Mutating a minibinder against a bacterial DUF3795 protein

The target was a bacterial DUF3795 domain-containing protein with this sequence: MIPRLIAPCGMNCEICLGFQRLKNPCPGCRGDNTAKPGYCQKCIIANCAELNKIQPGFCYDCPKYSCKRLKQLDQRYRTKYGMSMIENLESIKTKGLVHFSNNETERWRCRNCGEQLCVHRPFCLKCKTPSK

The starting binder, a 75-residue minibinder, had this sequence: SALRESEIEFYLFMAEPPLDQLRDYNGKEAEKRRLGERFAAIKRVAESMSISDLRRATNALQGEIMAAIEELEAQ

Co-folded model of the target and the binder:
């Protein structure tokens, strides 16, 4: 089963600002490319020639895993947003999608009000509690 | 309005990751500085821009950033 809302790079689209957007929400990284935000349409990971050869899949299926592009994206997310693409990929690979999805639901729930968090915001949008 | 604020947040956010990605490469240091300053200028006035103007400005910036990345990838 290939997850619709988990990107090949390990991004959980449900916590992405583009997906949660009120107007013209992103369909997810595996969705219709023409409906994505402009930058996302040109993603150097989603459009990677190596990944295209193993469709549908995850970057951990690539013989070059973990490549420079993925490591750079992972480092930016770890330092700026407190989330690791590679950690997500390893969790999916070793523990499966059901376990990963259950963990993501709990991890990205605001502990104060239960609202869905966004990885790109440092606070719950509803109650303003910091989202660590 | 909540919709307007959401749109401003979105367009500013969509310009930032491409700029961060460009900064991962070696080279084009003057262009990185110029594009970064242009993003900062947009952020400074975003609240007073129409959504159409903000979209246009951030999309143009994204385009230049992605072109720079493509050039560095080809080296």
């Amino acid at each position: 089963m290939i997850p619709r809302l988990i990107a090949p790079c390990g991004m959980n689209c449900e916590i992405c600002l583009g997906f949660q957007r009120l107007k013209n929400p992103c369909p997810g990284c595996r969705g219709d490319n023409t409906a994505k935000p402009g930058y996302c349409q040109k993603c150097i990971i989603a459009n990677c020639a190596e990944l295209n050869k193993i469709q549908p899949g995850f970057c951990y299926d690539c013989p070059k895993y973990s490549c420079k592009r993925l490591k750079q994206l992972d480092q930016r997310y770890r330092t700026k947003y407190g989330m690791s693409m590679i950690e997500n990929l390893e969790s999916i690979k070793t523990k499966g999608l059901v376990h990963f999805s259950n963990n993501e639901t709990e991890r990205w729930r605001c502990r104060n009000c239960g609202e869905q968090l966004c990885v790109h915001r440092p606070f719950c949008l509803k109650c303003k509690t910091p989202s660590k | 309005s909540a919709l307007r604020e959401s749109e401003i947040e979105f367009y500013l956010f969509m310009a930032e990751p491409p700029l961060d990605q460009l900064r991962d490469y070696n080279g084009k240091e003057a262009e990185k500085r110029r594009l970064g300053e242009r993003f900062a200028a947009i952020k400074r006035v975003a609240e007073s821009m129409s959504i159409s103007d903000l979209r246009r400005a951030t999309n143009a910036l994204q385009g230049e950033i992605m072109a720079a990345i493509e050039e560095l990838e080809a080296q």

Every structure and every effect on binding described here was computed, not measured.

The first variant made two mutations to the starting design, the initial baseline: D24N and Q62H. Binder D24, in helix 1, had touched target Q72 and formed a salt bridge with target R76, while Q62, in helix 3, had hydrogen-bonded to the backbone of target Y39. With both in place, the binder was predicted to bind far worse. It had no reliable pose, and neither mutation could be singled out.

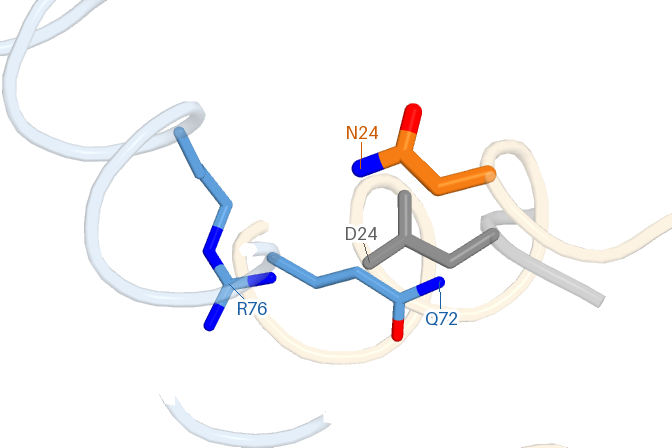
D24N beside target Q72 and R76, with the old side chain gray, the new one orange and target residues blue. Each close-up shows one of several predicted models, with close polar atoms joined by dashes; the text counts only contacts that most of the models share.

P18L and Q21D replaced binder residues that had rested on target Y39 and R76, respectively. Predicted affinity declined sharply, and the binder could not be placed with confidence. An aspartate near an arginine might look attractive, but its short side chain may not have reached.

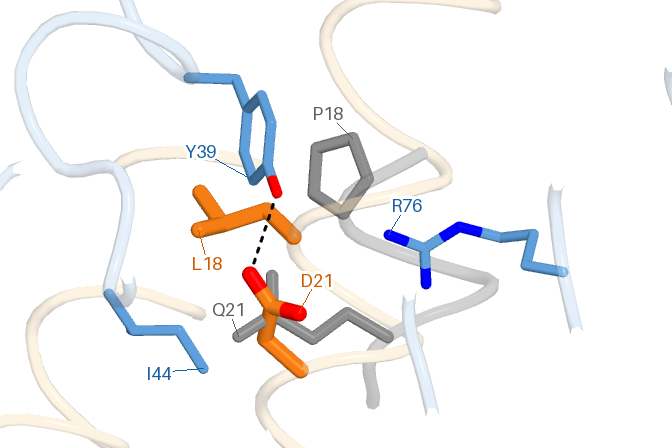
P18L and Q21D with target Y39, I44 and R76.

P18G was tried alone, removing the proline ring that lay against target Y39. Modelled binding dropped. The pose changed, and glycine made no consistent contact, suggesting that the tyrosine favored a nonpolar surface to lean on.

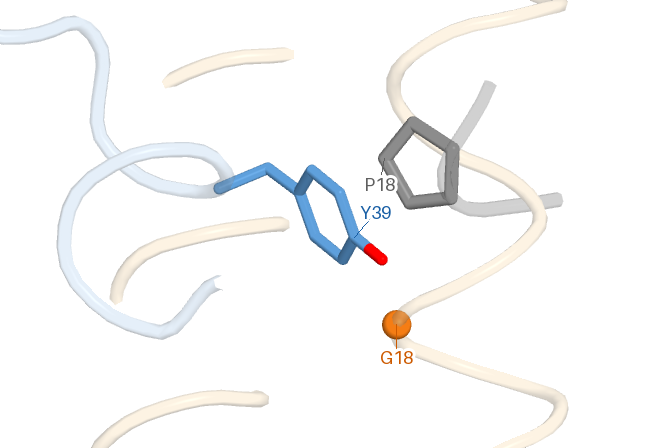
P18G beside target Y39.

S6D put an acid where the binder's serine had touched target L22. For predicted binding, it was largely inconsequential. D6 touched target R21 and L22 and hydrogen-bonded to the L22 backbone, but binder E7 and Y11 lost their polar links to R21. Gains and losses may have cancelled.

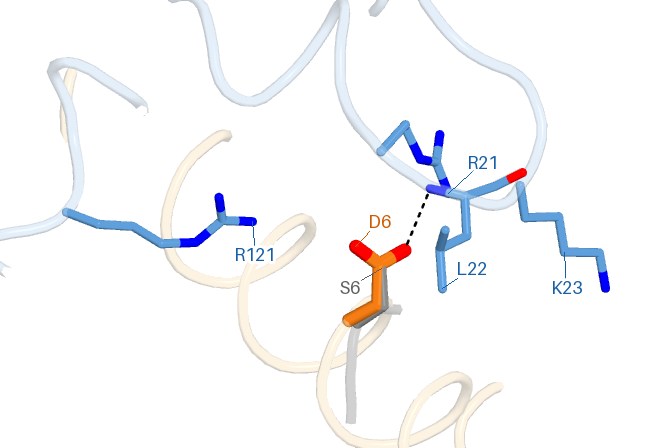
S6D among target R21, L22, K23 and R121.

Q62S shortened the binder side chain that had bonded to the backbone of target Y39. The prediction classed it as roughly affinity-preserving. In an altered pose, serine simply lay against Y39, so that hydrogen bond appeared dispensable.

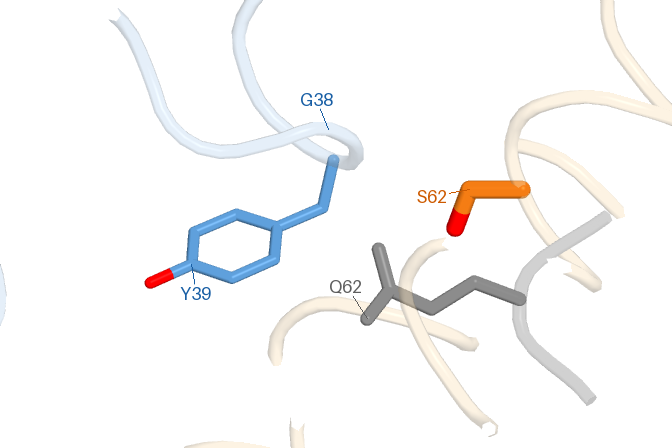
Q62S beside target G38 and Y39.

E7Q and D20S neutralized two binder acids: E7 had paired with target R21 and touched target K23, and D20 had paired with target K80. This variant was expected to bind much more weakly. No trustworthy pose emerged. Lost charge pairing was a plausible cause, though each mutation's share was unknown.

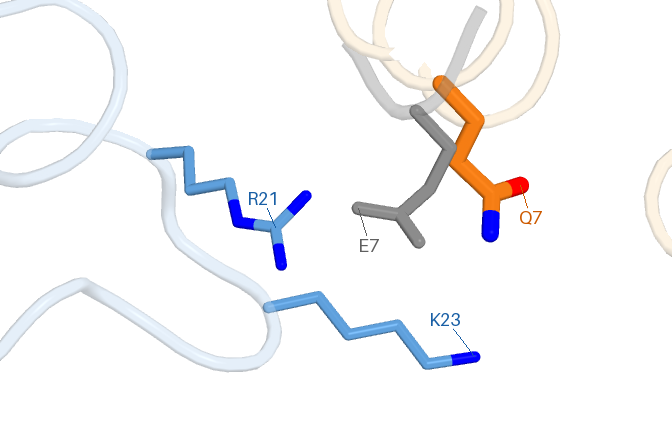
E7Q beside target R21 and K23.

L3V came with E9P. Binder L3 had only grazed target L22 and K23, whereas E9 had lain against target L17 and formed a salt bridge with target R121. Computed affinity fell steeply, leaving no dependable pose. Proline removes the charge and can disrupt a helix, making it the likelier, though unproven, cause.

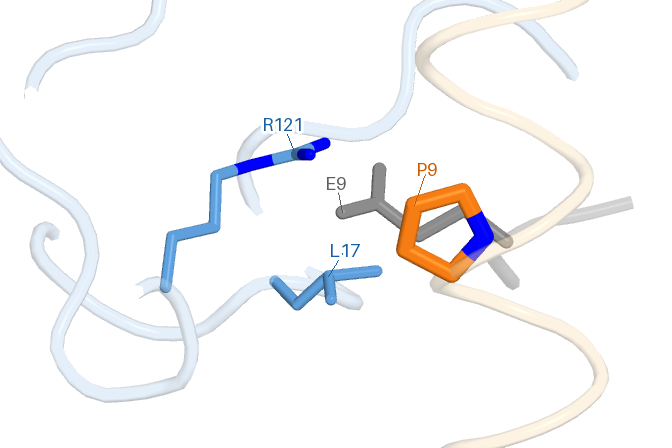
E9P beside target L17 and R121.

Q21E was tried next, adding a charge to the binder side chain that leaned on target R76. Modelled binding dropped greatly. The binder's placement became uncertain, and the contacts did not explain why an acid near arginine fared so poorly.

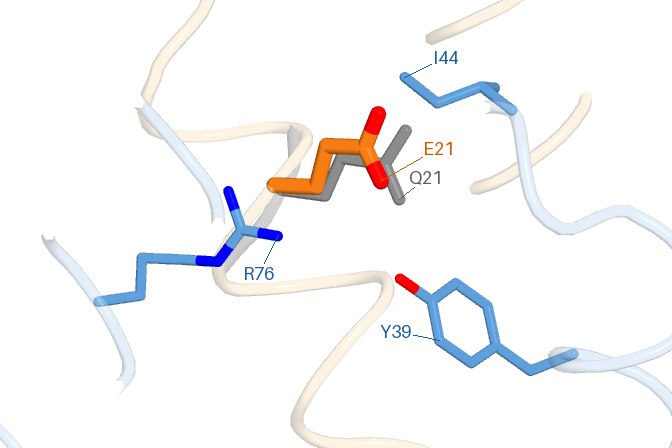
Q21E laid onto the earlier pose, with target Y39, I44 and R76.

E9R reversed the binder charge facing target R121, and F13E replaced a ring that had sat on target L17 and H120. The pair was very harmful to predicted binding, and no convincing complex resulted. Repulsion between arginines, a charge against leucine, or both could have been responsible.

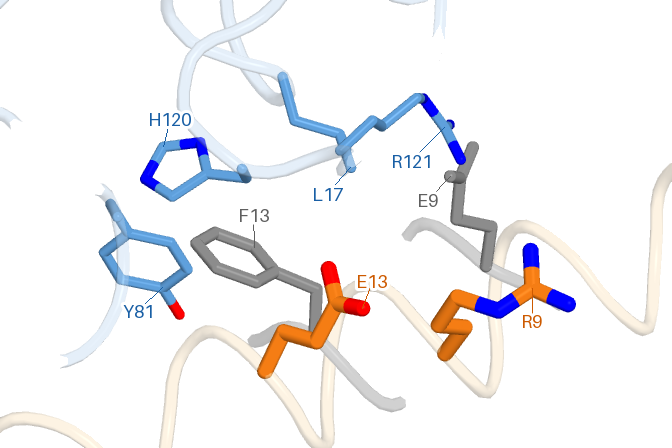
E9R and F13E with target L17, Y81, H120 and R121.

E9A and F13Y revisited those positions, trimming the partner of target R121 and adding a hydroxyl to the ring on target L17 and H120. The prediction marked the variant as strongly affinity-lowering. Binder A9 barely reached L17 and R121, while Y13 kept the ring's contacts and D20 gained one with target R76. The lost salt bridge may have mattered, but a cost from the hydroxyl could not be excluded.

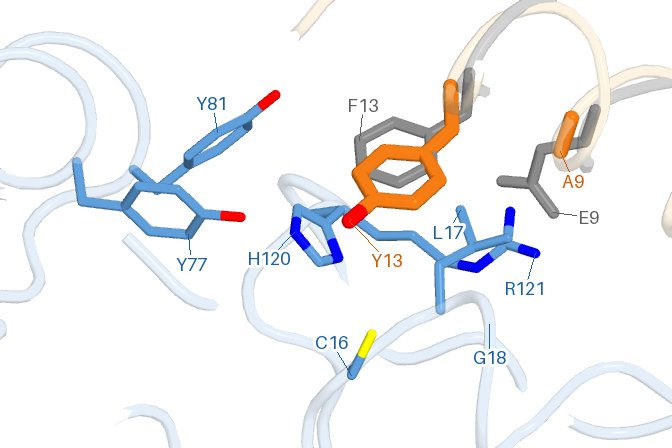
E9A and F13Y with target residues including L17, Y81, H120 and R121.

M14G removed the binder side chain resting on target P37. With glycine there, the binder was predicted to bind far worse, and its pose was unresolved. Glycine probably cost both nonpolar contact and helix stability.

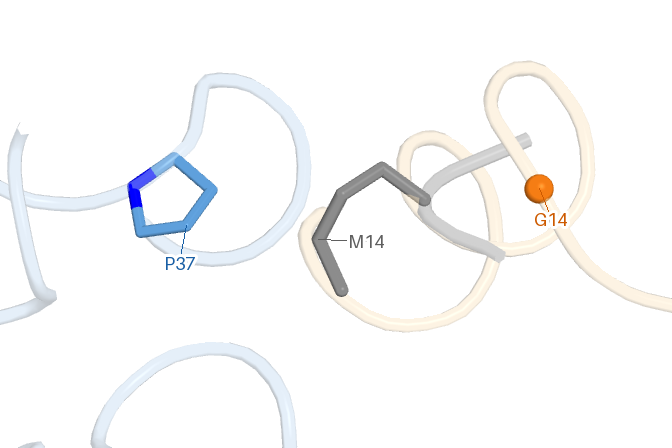
M14G laid onto the earlier pose, beside target P37.

Y11E replaced a binder tyrosine that had hydrogen-bonded to target R21. Predicted affinity held about steady. The pose shifted and E11 formed a salt bridge with R21, apparently exchanging one polar link for another of similar worth.

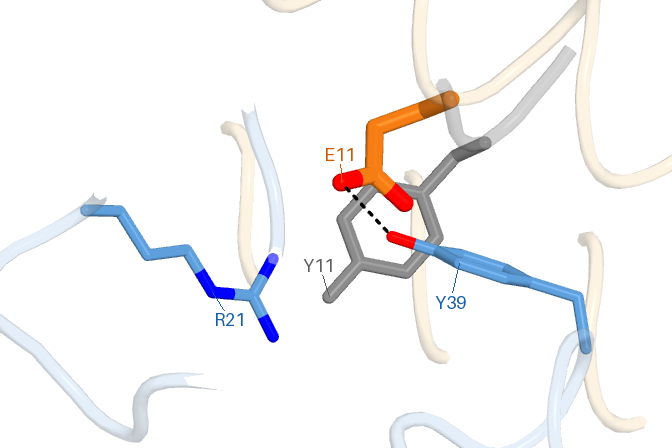
Y11E with target R21 and Y39, the old binder laid onto the new pose.

S6D was then tried with N59R. Binder S6 had touched target L22, while N59, in helix 3, had no regular partner. Modelled binding rose greatly, and this variant became the baseline. D6 again touched target R21 and bonded to the L22 backbone, as binder E7 and Y11 lost their polar links to R21. Binder E7 now paired with target K23, F13 reached target Y39, and Q62 met target G38. Since S6D alone had changed little, N59R evidently mattered in its company. Yet R59 made no lasting contact, so its effect may have been indirect.

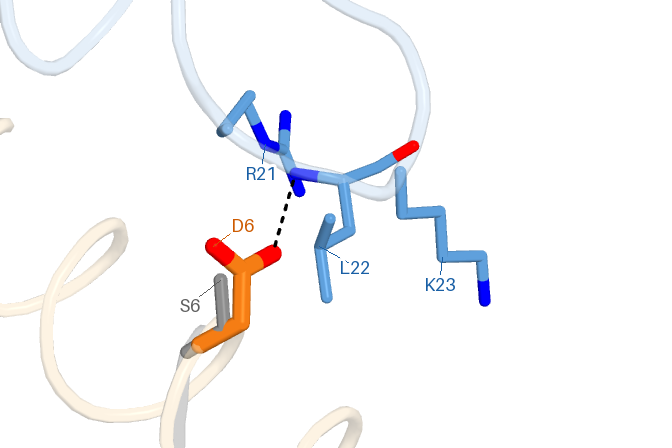
S6D beside target R21, L22 and K23.

On this baseline, Y11F was combined with E70R. Binder Y11 had only brushed target R21, while E70, in helix 3, had formed a salt bridge with target K42. The pair was harmful to predicted binding. Neither new residue held a contact, and helix 3 lost packing against target G38, Y39 and I44. Placing a positive charge near lysine was the more plausible cause, though it was not tested alone.

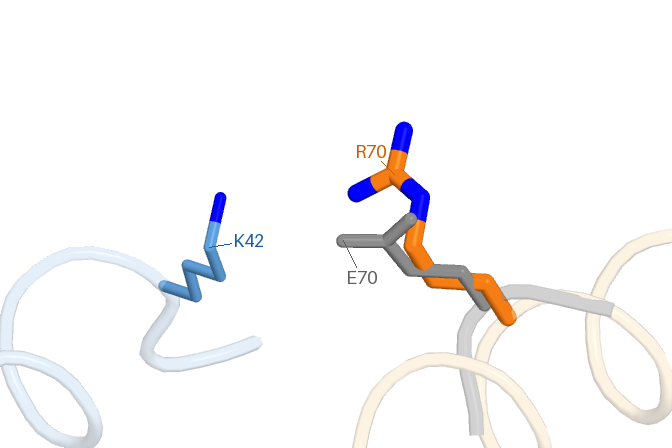
E70R beside target K42.

E9A and R59N removed the binder acid paired with target R121 and restored asparagine at a position without steady contacts. The variant was computed to be affinity-lowering. A9 scarcely touched target L17 and R121, although binder D6 took up a salt bridge with R121. Binder E7 returned from target K23 to R21, and the recent gains at F13 and Q62 vanished. Either mutation could have contributed.

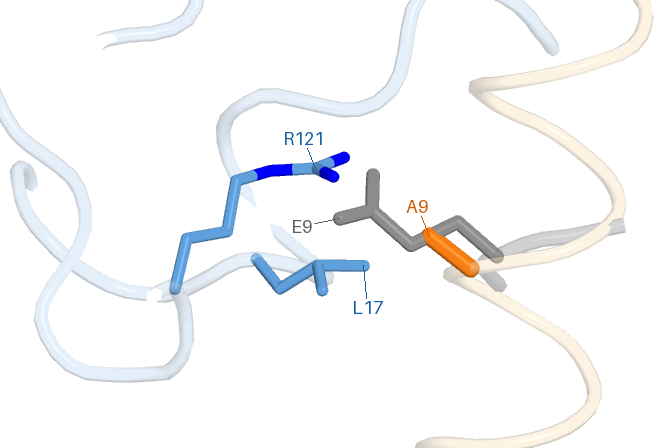
E9A beside target L17 and R121.

F13V came with Q21E. Binder F13 had contacted target L17, Y39 and H120, and Q21 had contacted target R76. With both in place, the binder was expected to bind about as well as the baseline. V13 kept L17 and H120, while E21 kept R76 and hydrogen-bonded to Y39. Q21E alone had been very costly in the starting design, so its effect seemed to depend on the surrounding sequence.

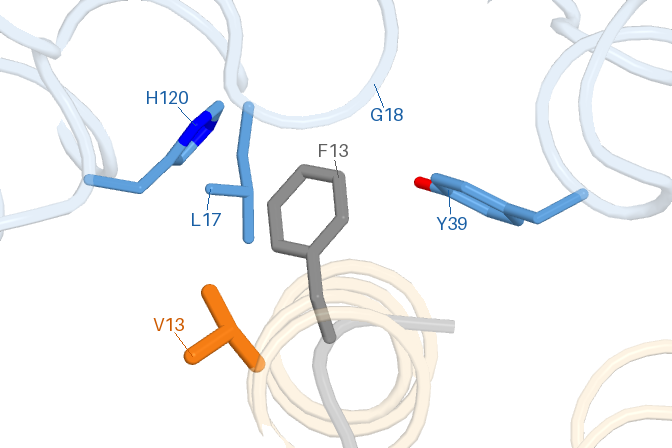
F13V with target L17, G18, Y39 and H120.

D24N, now alone, neutralized the binder residue that lay against target Q72 and paired with target R76. Predicted affinity declined. N24 kept only Q72, and binder Q21 also lost R76, though D20 came to touch it. Because asparagine is close to aspartate in size, the missing charge was the likely reason.

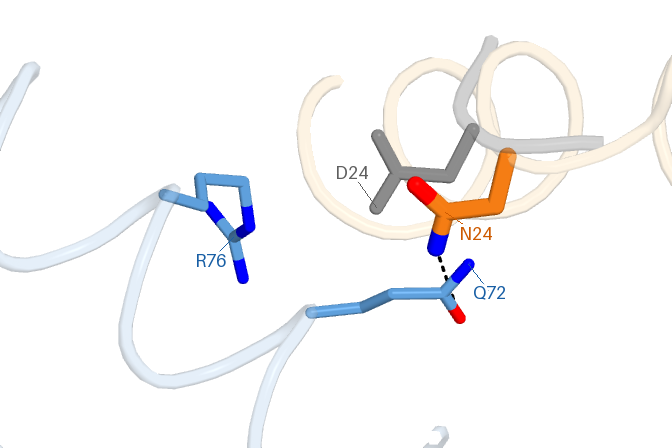
D24N beside target Q72 and R76.

P17Q was tried at a binder proline that had rested on target Y39. Modelled binding rose, and the mutation was kept. Q17 still touched Y39 and added a hydrogen bond to target Y81, while binder Q21 gained packing and a hydrogen bond with Y39. These gains apparently outweighed the contacts lost by binder F13, Q62 and E73. Glutamine offers a polar tip that proline lacks, and it may also have suited the helix better.

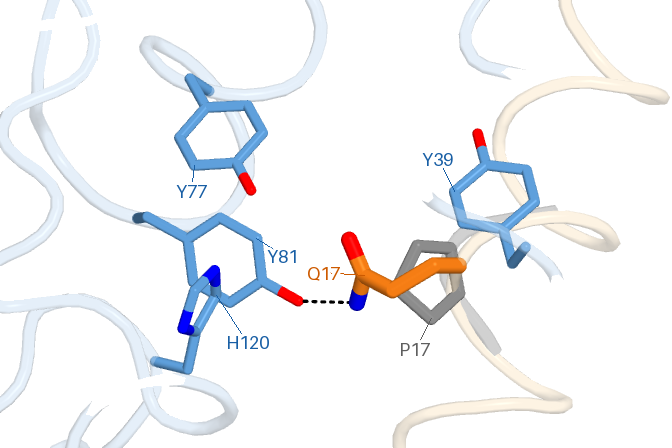
P17Q among target Y39, Y77, Y81 and H120.

The best design overall carried S6D, P17Q and N59R. It had a confidently modelled interface and was predicted to bind far better than the start.

Its sequence was: SALREDEIEFYLFMAEQPLDQLRDYNGKEAEKRRLGERFAAIKRVAESMSISDLRRATRALQGEIMAAIEELEAQ

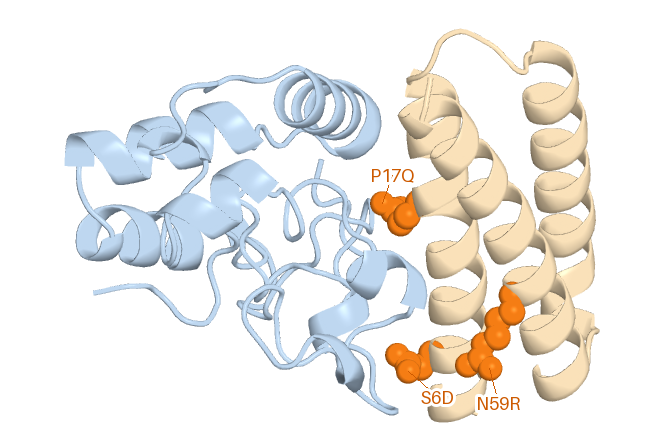
The final complex, with the target pale blue, the binder pale orange and side chains that differ from the start as orange spheres.

The predictions favored a binder that met this target's basic residues with acids. In helix 1, binder E7 paired with target K23, E9 with R121, E16 and D20 with K80, and D24 with R76. In helix 3, binder E70 and E73 paired with target K42 and R69. The evidence was cleanest for D24, since the other acids were changed only alongside another mutation or not at all.

Between these charges, the favored designs kept nonpolar side chains at binder F10, F13, M14 and P18, covering target L17, P37, Y39 and H120. The predictions also preferred glutamine at binder position 17, within reach of target Y81, and aspartate at 6 when accompanied by arginine at 59. Binder positions 11 and 62 each tolerated a polar replacement. The predictions argued against glycine at 14 or 18 and against variants that removed or reversed the paired acids, and they tolerated an acid at 21 only alongside F13V on the improved baseline.